# Substitutions in a minibinder against the Calx-beta domain of adhesion G-protein coupled receptor V1

The target was the Calx-beta domain of human adhesion G-protein coupled receptor V1.

Target sequence: KPYGVLSFNSVLFERTVIIDEDRISRYEEITVVRNGGTHGNVSANWVLTRNSTDPSPVTADIRPSSGVLHFAQGQMLATIPLTVVDDDLPEEAEAYLLQIL

Starting binder sequence: MEELKKKLKRYNNMLFIIKFKVKGETYLAFFSFISELDDDDEDDEEKLKKAIEENEKEIEKEPKEAKEKYEELKKS

The predicted pose of the binder on its target:
């Protein structure tokens, strides 16, 4: 009767490309897996935070910044839909942390 | 020793996302850990090291900017 443990897939992947001069947004889906058991319905909150000194809200770059995942009885996979905004900000890489609570 | 186990368990529910530009194009890199370190056997330390090495091996395929941000995330 274990409810399982939620985690991200460990596979490193990169899927993006984009844009030379125009701003666009891209849709990304982040997969969350339910390991160890699929008994019962499970919900978990998730949050996305910016790991930088930039005072702007994270939703200017990636949105939404929080939500709830739902797994039904027997469900092993769910996705977090994110929209990534591609702007022309300076060269430095930006880091973000997506966390299941 | 126990600190490494705690850190890896905290990372198990985390996904690091690095957004960076190369020659005007924007990329996203995603990094996560999966840990099977649930017991307190003497093998736990080796399993932790191996998981970290595998993840860093994949990260070496990424541009330098992404690797630098990943290393910063590991320290925090």

All structures and outcomes described here were computed predictions, not laboratory measurements.

## The binder's loop and first strand

Trial 1 introduced I34L in a binder loop, which seemed not to matter for predicted binding. Ile34 had no persistent target contact, and the variant could not be placed reliably, leaving the leucine's role uncertain. The starting binder remained the template, the best design so far on which each trial was built.

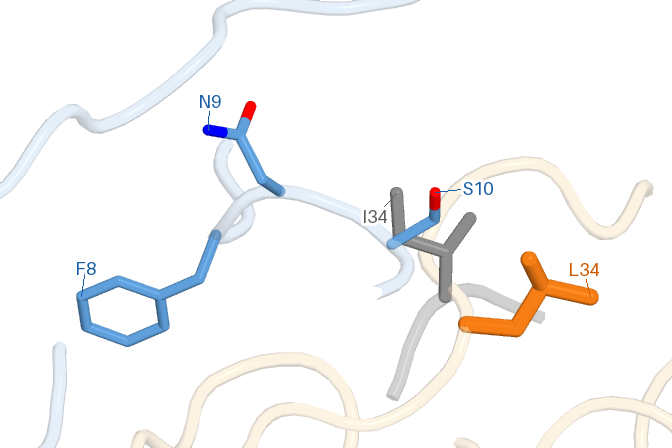
I34L near target Phe8, Asn9 and Ser10, with the old side chain gray, the new one orange and target residues blue. Only one of the repeated predictions is pictured each time, with dashes for its possible hydrogen bonds; some don't hold up in repeat predictions, and the text doesn't count them.

Trial 2 paired L15A in the first strand with N55Y in the second helix, and appeared to diminish predicted affinity. Binder Leu15 had packed against target Phe8, Ile30 and Leu98, whereas Asn55 only grazed target Leu12. The variant had no dependable pose from which to assign a cause, and it was set aside.

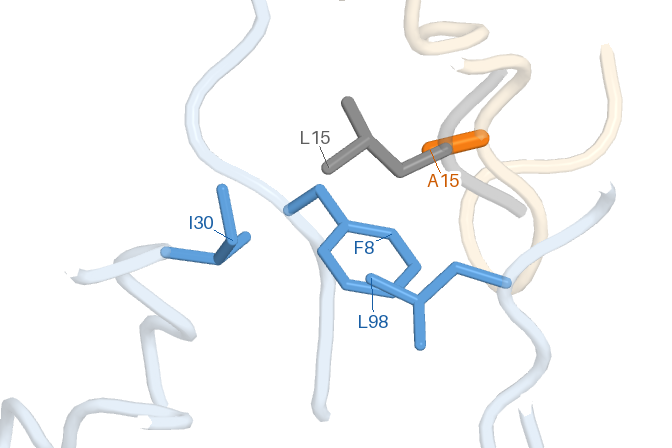
L15A with target Phe8, Ile30 and Leu98.

Under L15G, in trial 3, modelled affinity hardly moved. Glycine gave up the leucine's hydrophobic packing but kept its backbone hydrogen bond to target Leu98. The binder shifted and its Ile17 came against Leu98, which may have compensated. The template was unchanged.

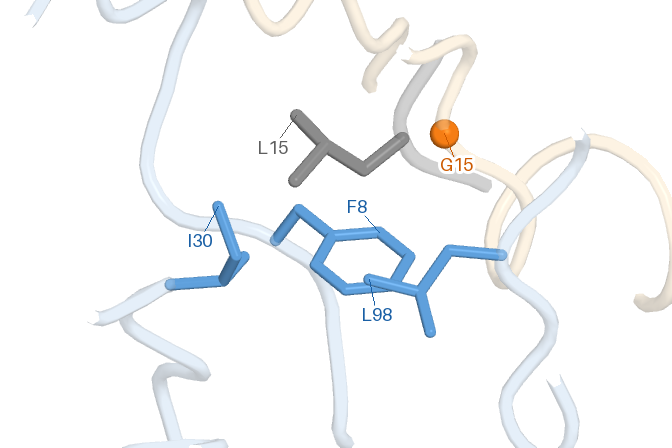
L15G with target Phe8, Ile30 and Leu98.

In trial 4, the L15A variant was modelled to bind about as favorably as the template, which was retained. Alanine still touched target Phe8 and kept the backbone bond to Leu98, against which binder Ile17 again settled. Backbone pairing thus seemed more important here than side-chain size. By inference, the loss in trial 2 came from N55Y, alone or in combination with L15A.

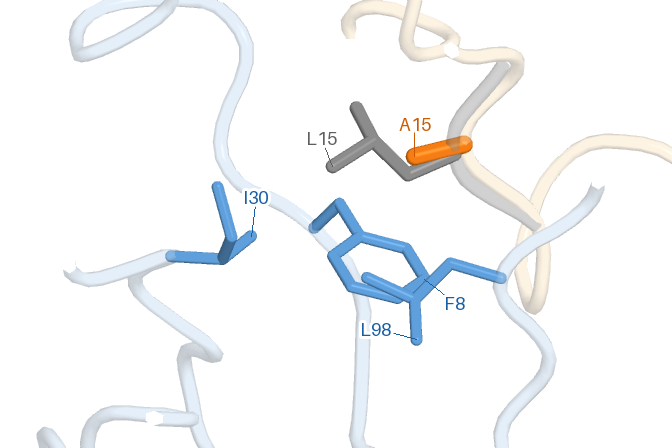
L15A beside target Phe8, Ile30 and Leu98.

## Along both binder strands

Following K19H, T26N and S32T, in trial 5, predicted binding was essentially unaltered. In the first strand, His19 kept the backbone bond to target Glu94 but lay against Leu89 and Pro90 instead of Val84. In the second, Asn26 preserved the threonine's hydrogen bonds to target Ile18 and Asp86. In the loop, Thr32 bonded to the target backbone at Asn9, Val11 and Leu12, where serine had made only glancing contact. Losses elsewhere, including the packing of binder Phe20 on target Ala93, may have offset these gains. None of the substitutions was kept.

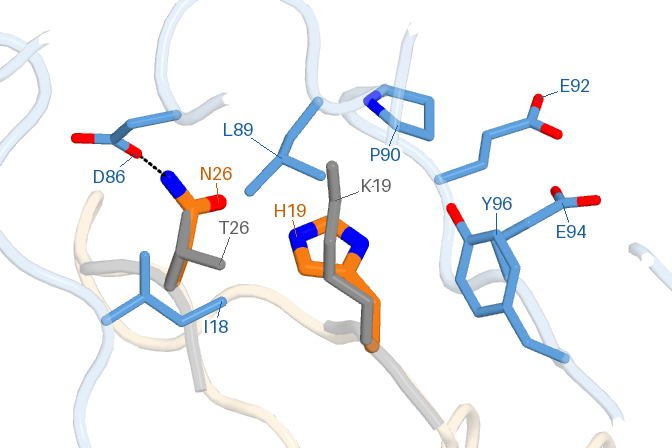
K19H and T26N with target residues including Ile18, Asp86, Leu89, Pro90 and Glu94.

Trial 6 made M14L in the first strand, with no evident effect on predicted binding. Met14 had rested on target Leu97 and Gln99. Leucine is similarly sized and hydrophobic, so it might do likewise, but the variant's placement was too uncertain to tell. The template stood.

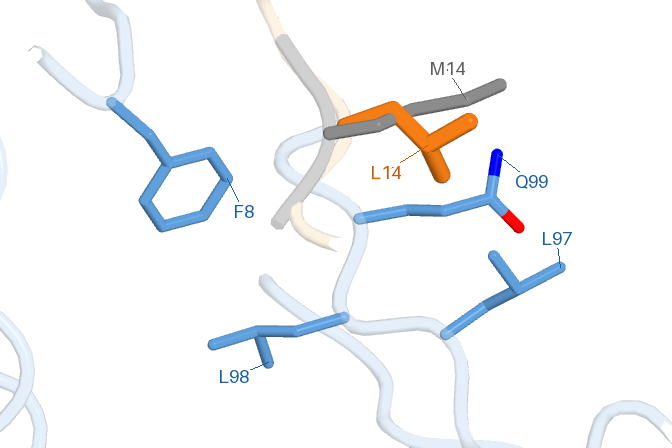
M14L with target Phe8, Leu97, Leu98 and Gln99.

In trial 7, F16L in the first strand seemed to enhance predicted affinity slightly. Phe16 had packed against target Leu97, while leucine only brushed Ala95 and Tyr96, so the local contacts did not explain the gain. It may have arisen nearby, where binder Glu25, Thr26 and Tyr27 gained packing with target Val17, Ile18 and Arg15, respectively. This variant became the template.

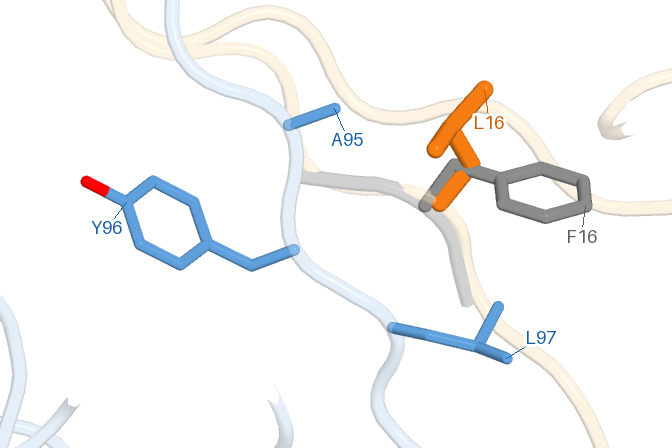
F16L with target Ala95, Tyr96 and Leu97.

Under M14F, in trial 8, computed affinity moved downward. The methionine had contacted target Leu97 and Gln99, and no reliable arrangement emerged for phenylalanine. Since leucine had been tolerated, a rigid aromatic ring may have been too bulky for this site. The substitution was discarded.

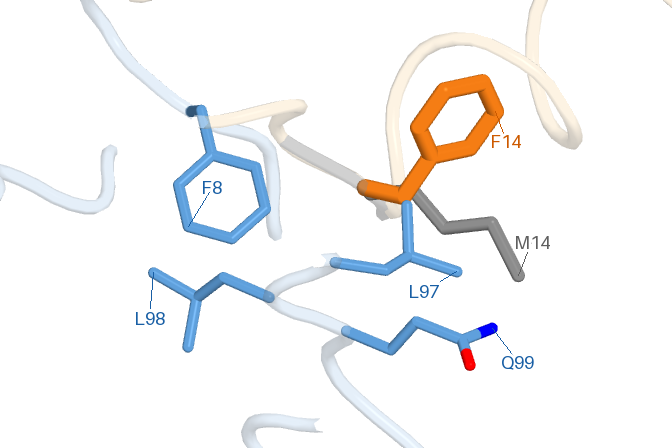
M14F with target Phe8, Leu97, Leu98 and Gln99.

In trial 9, the second-strand variant carrying Y27Q and A29W was modelled to bind less favorably than the template. Tyr27 had lain against target Arg15, and Ala29 against target Phe13. Removing a ring from beside the arginine or crowding the phenylalanine with tryptophan could each be costly, but the variant had no trustworthy pose and neither change was tested alone. Both were dropped.

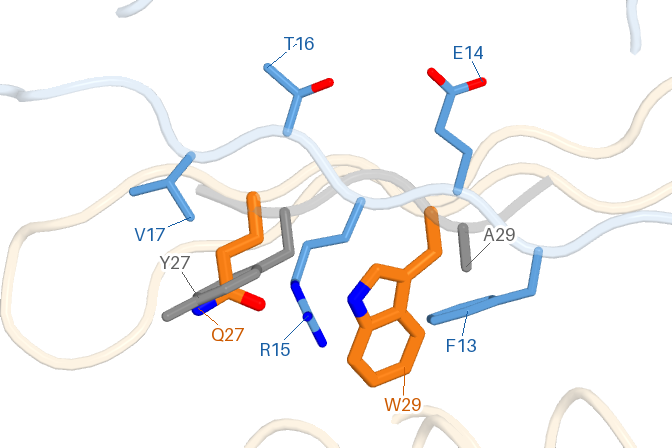
Y27Q and A29W with target Phe13 through Val17.

## The second helix and the strands

Following P63I in the second helix, in trial 10, predicted binding was greatly enhanced. Pro63 had made no lasting target contact, whereas isoleucine packed against target Ala95. Proline lacks the amide hydrogen used in helical hydrogen bonding, so its replacement may have steadied the helix as well as adding hydrophobic surface. The binder also shifted: its Lys21 formed a backbone bond with target Glu91, and its Tyr70 leaned on the same residue, while the packing of Glu25 and Thr26 on target Val17 and Ile18 disappeared. P63I was carried forward.

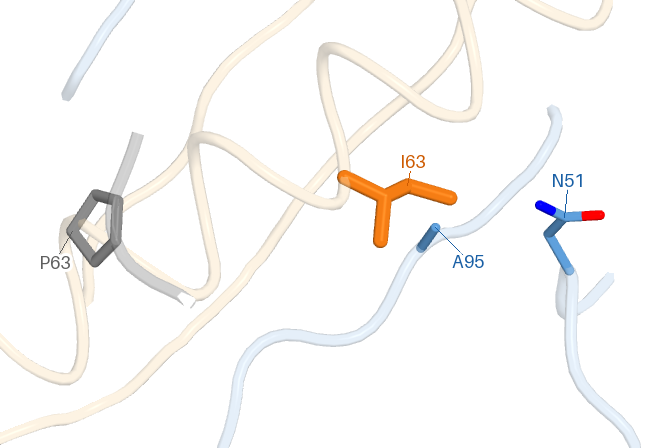
P63I with target Asn51 and Ala95, the old binder superimposed on the new pose.

Trial 11 combined F20Y and F30I, which appeared to help predicted binding. In the first strand, Tyr20 kept the ring's contact with target Ala93. In the second, Phe30 had touched target Thr16 and Ile30, whereas the new isoleucine packed against target Arg15 and paired with its backbone. Binder Asn12 also gained a backbone bond to target Phe8. The preference of beta-branched residues for strands may have contributed, although neither substitution could be credited separately. Both entered the template.

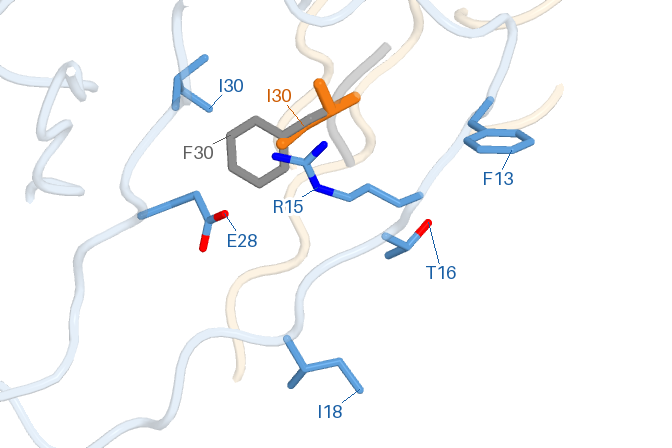
F30I with target residues including Arg15, Thr16, Glu28 and Ile30.

## The helices and loop

In trial 12, N13E, M14L and I34R together seemed to raise predicted affinity slightly. At the end of the first helix, Glu13 kept the asparagine's packing and backbone bond with target Ile100. Leu14 rested on target Leu97 and Gln99 as methionine had, and Arg34, like isoleucine, found no steady partner. These contacts did not account for the improvement. All three substitutions were carried forward.

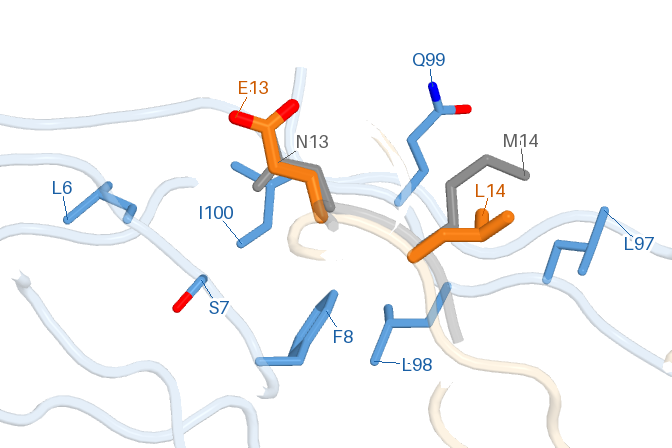
N13E and M14L with target Leu6 through Phe8 and Leu97 through Ile100.

Under N12S and E62P, in trial 13, modelled affinity declined. In the first helix, Ser12 kept the backbone bond to target Phe8 but lost the asparagine's packing against Ser7. Binder position 62 had no stable target contact before or after, though proline could have disturbed the second helix, consistent with trial 10. The effects were not separated, and the template was retained.

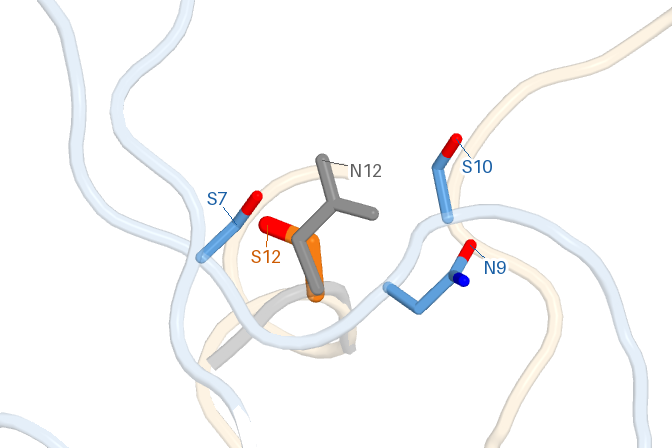
N12S with target Ser7, Asn9 and Ser10.

In trial 14, the variant with E13V, S32H and N55Y was predicted to bind far less favorably than the template. Val13 kept the backbone bond to target Ile100 but no longer packed against it. His32 exchanged the serine's bond to the target Leu12 backbone for contacts with Phe8 and Ser10, and binder Asn12 lost its hold on target Ser7 and Phe8. Position 55 had no steady contact with either side chain. Valine's low helix propensity, histidine's bulk or the tyrosine already suspected in trial 2 could each have contributed. None was adopted.

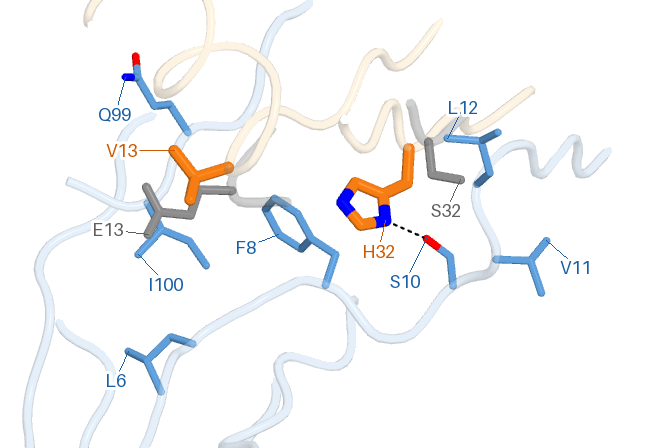
S32H and E13V with target residues including Phe8, Ser10, Leu12 and Ile100.

## The whole interface

The best design came from trial 12 and carried N13E, M14L, F16L, F20Y, F30I, I34R and P63I. Its predicted binding was far better than that of the starting binder, with moderate confidence in the modelled interface.

Final binder sequence: MEELKKKLKRYNELLLIIKYKVKGETYLAIFSFRSELDDDDEDDEEKLKKAIEENEKEIEKEIKEAKEKYEELKKS

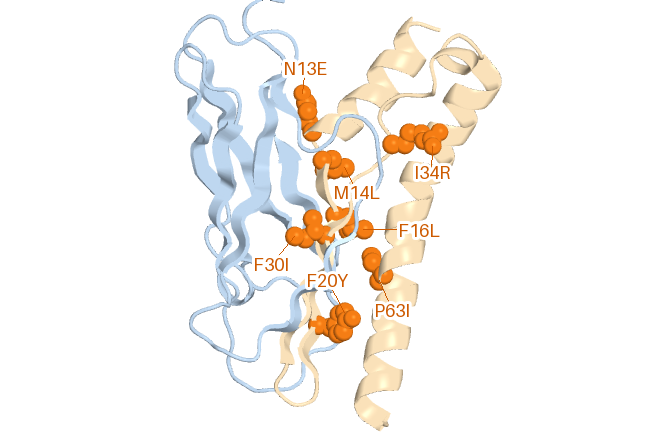
The final complex, with the target pale blue, the binder pale orange and side chains differing from the start shown as orange spheres.

The predictions favored backbone pairing of binder positions 13, 15, 17, 19 and 21 with target Ile100, Leu98, Tyr96, Glu94 and Glu91, supported by binder Asn12 against target Phe8. Along this stretch, position 14 suited methionine or leucine, position 15 tolerated small residues, and position 16 slightly preferred leucine to phenylalanine. In the best design, Ile17 and Tyr20 supplied hydrophobic and aromatic packing, while Lys19 formed a salt bridge with target Glu91 and Lys21 did so with Asp86 and Asp87. Binder Ile30, by then resting on target Glu28, added second-strand packing.

The clearest predicted gain from one substitution came from a hydrophobic, helix-compatible residue at binder position 63, facing target Ala95. The predictions disfavored phenylalanine at position 14 and proline in the second helix. Less certainly, because they were tested only in combinations, they also argued against tyrosine at 55, serine at 12, glutamine at 27 with tryptophan at 29, and valine at 13 with histidine at 32.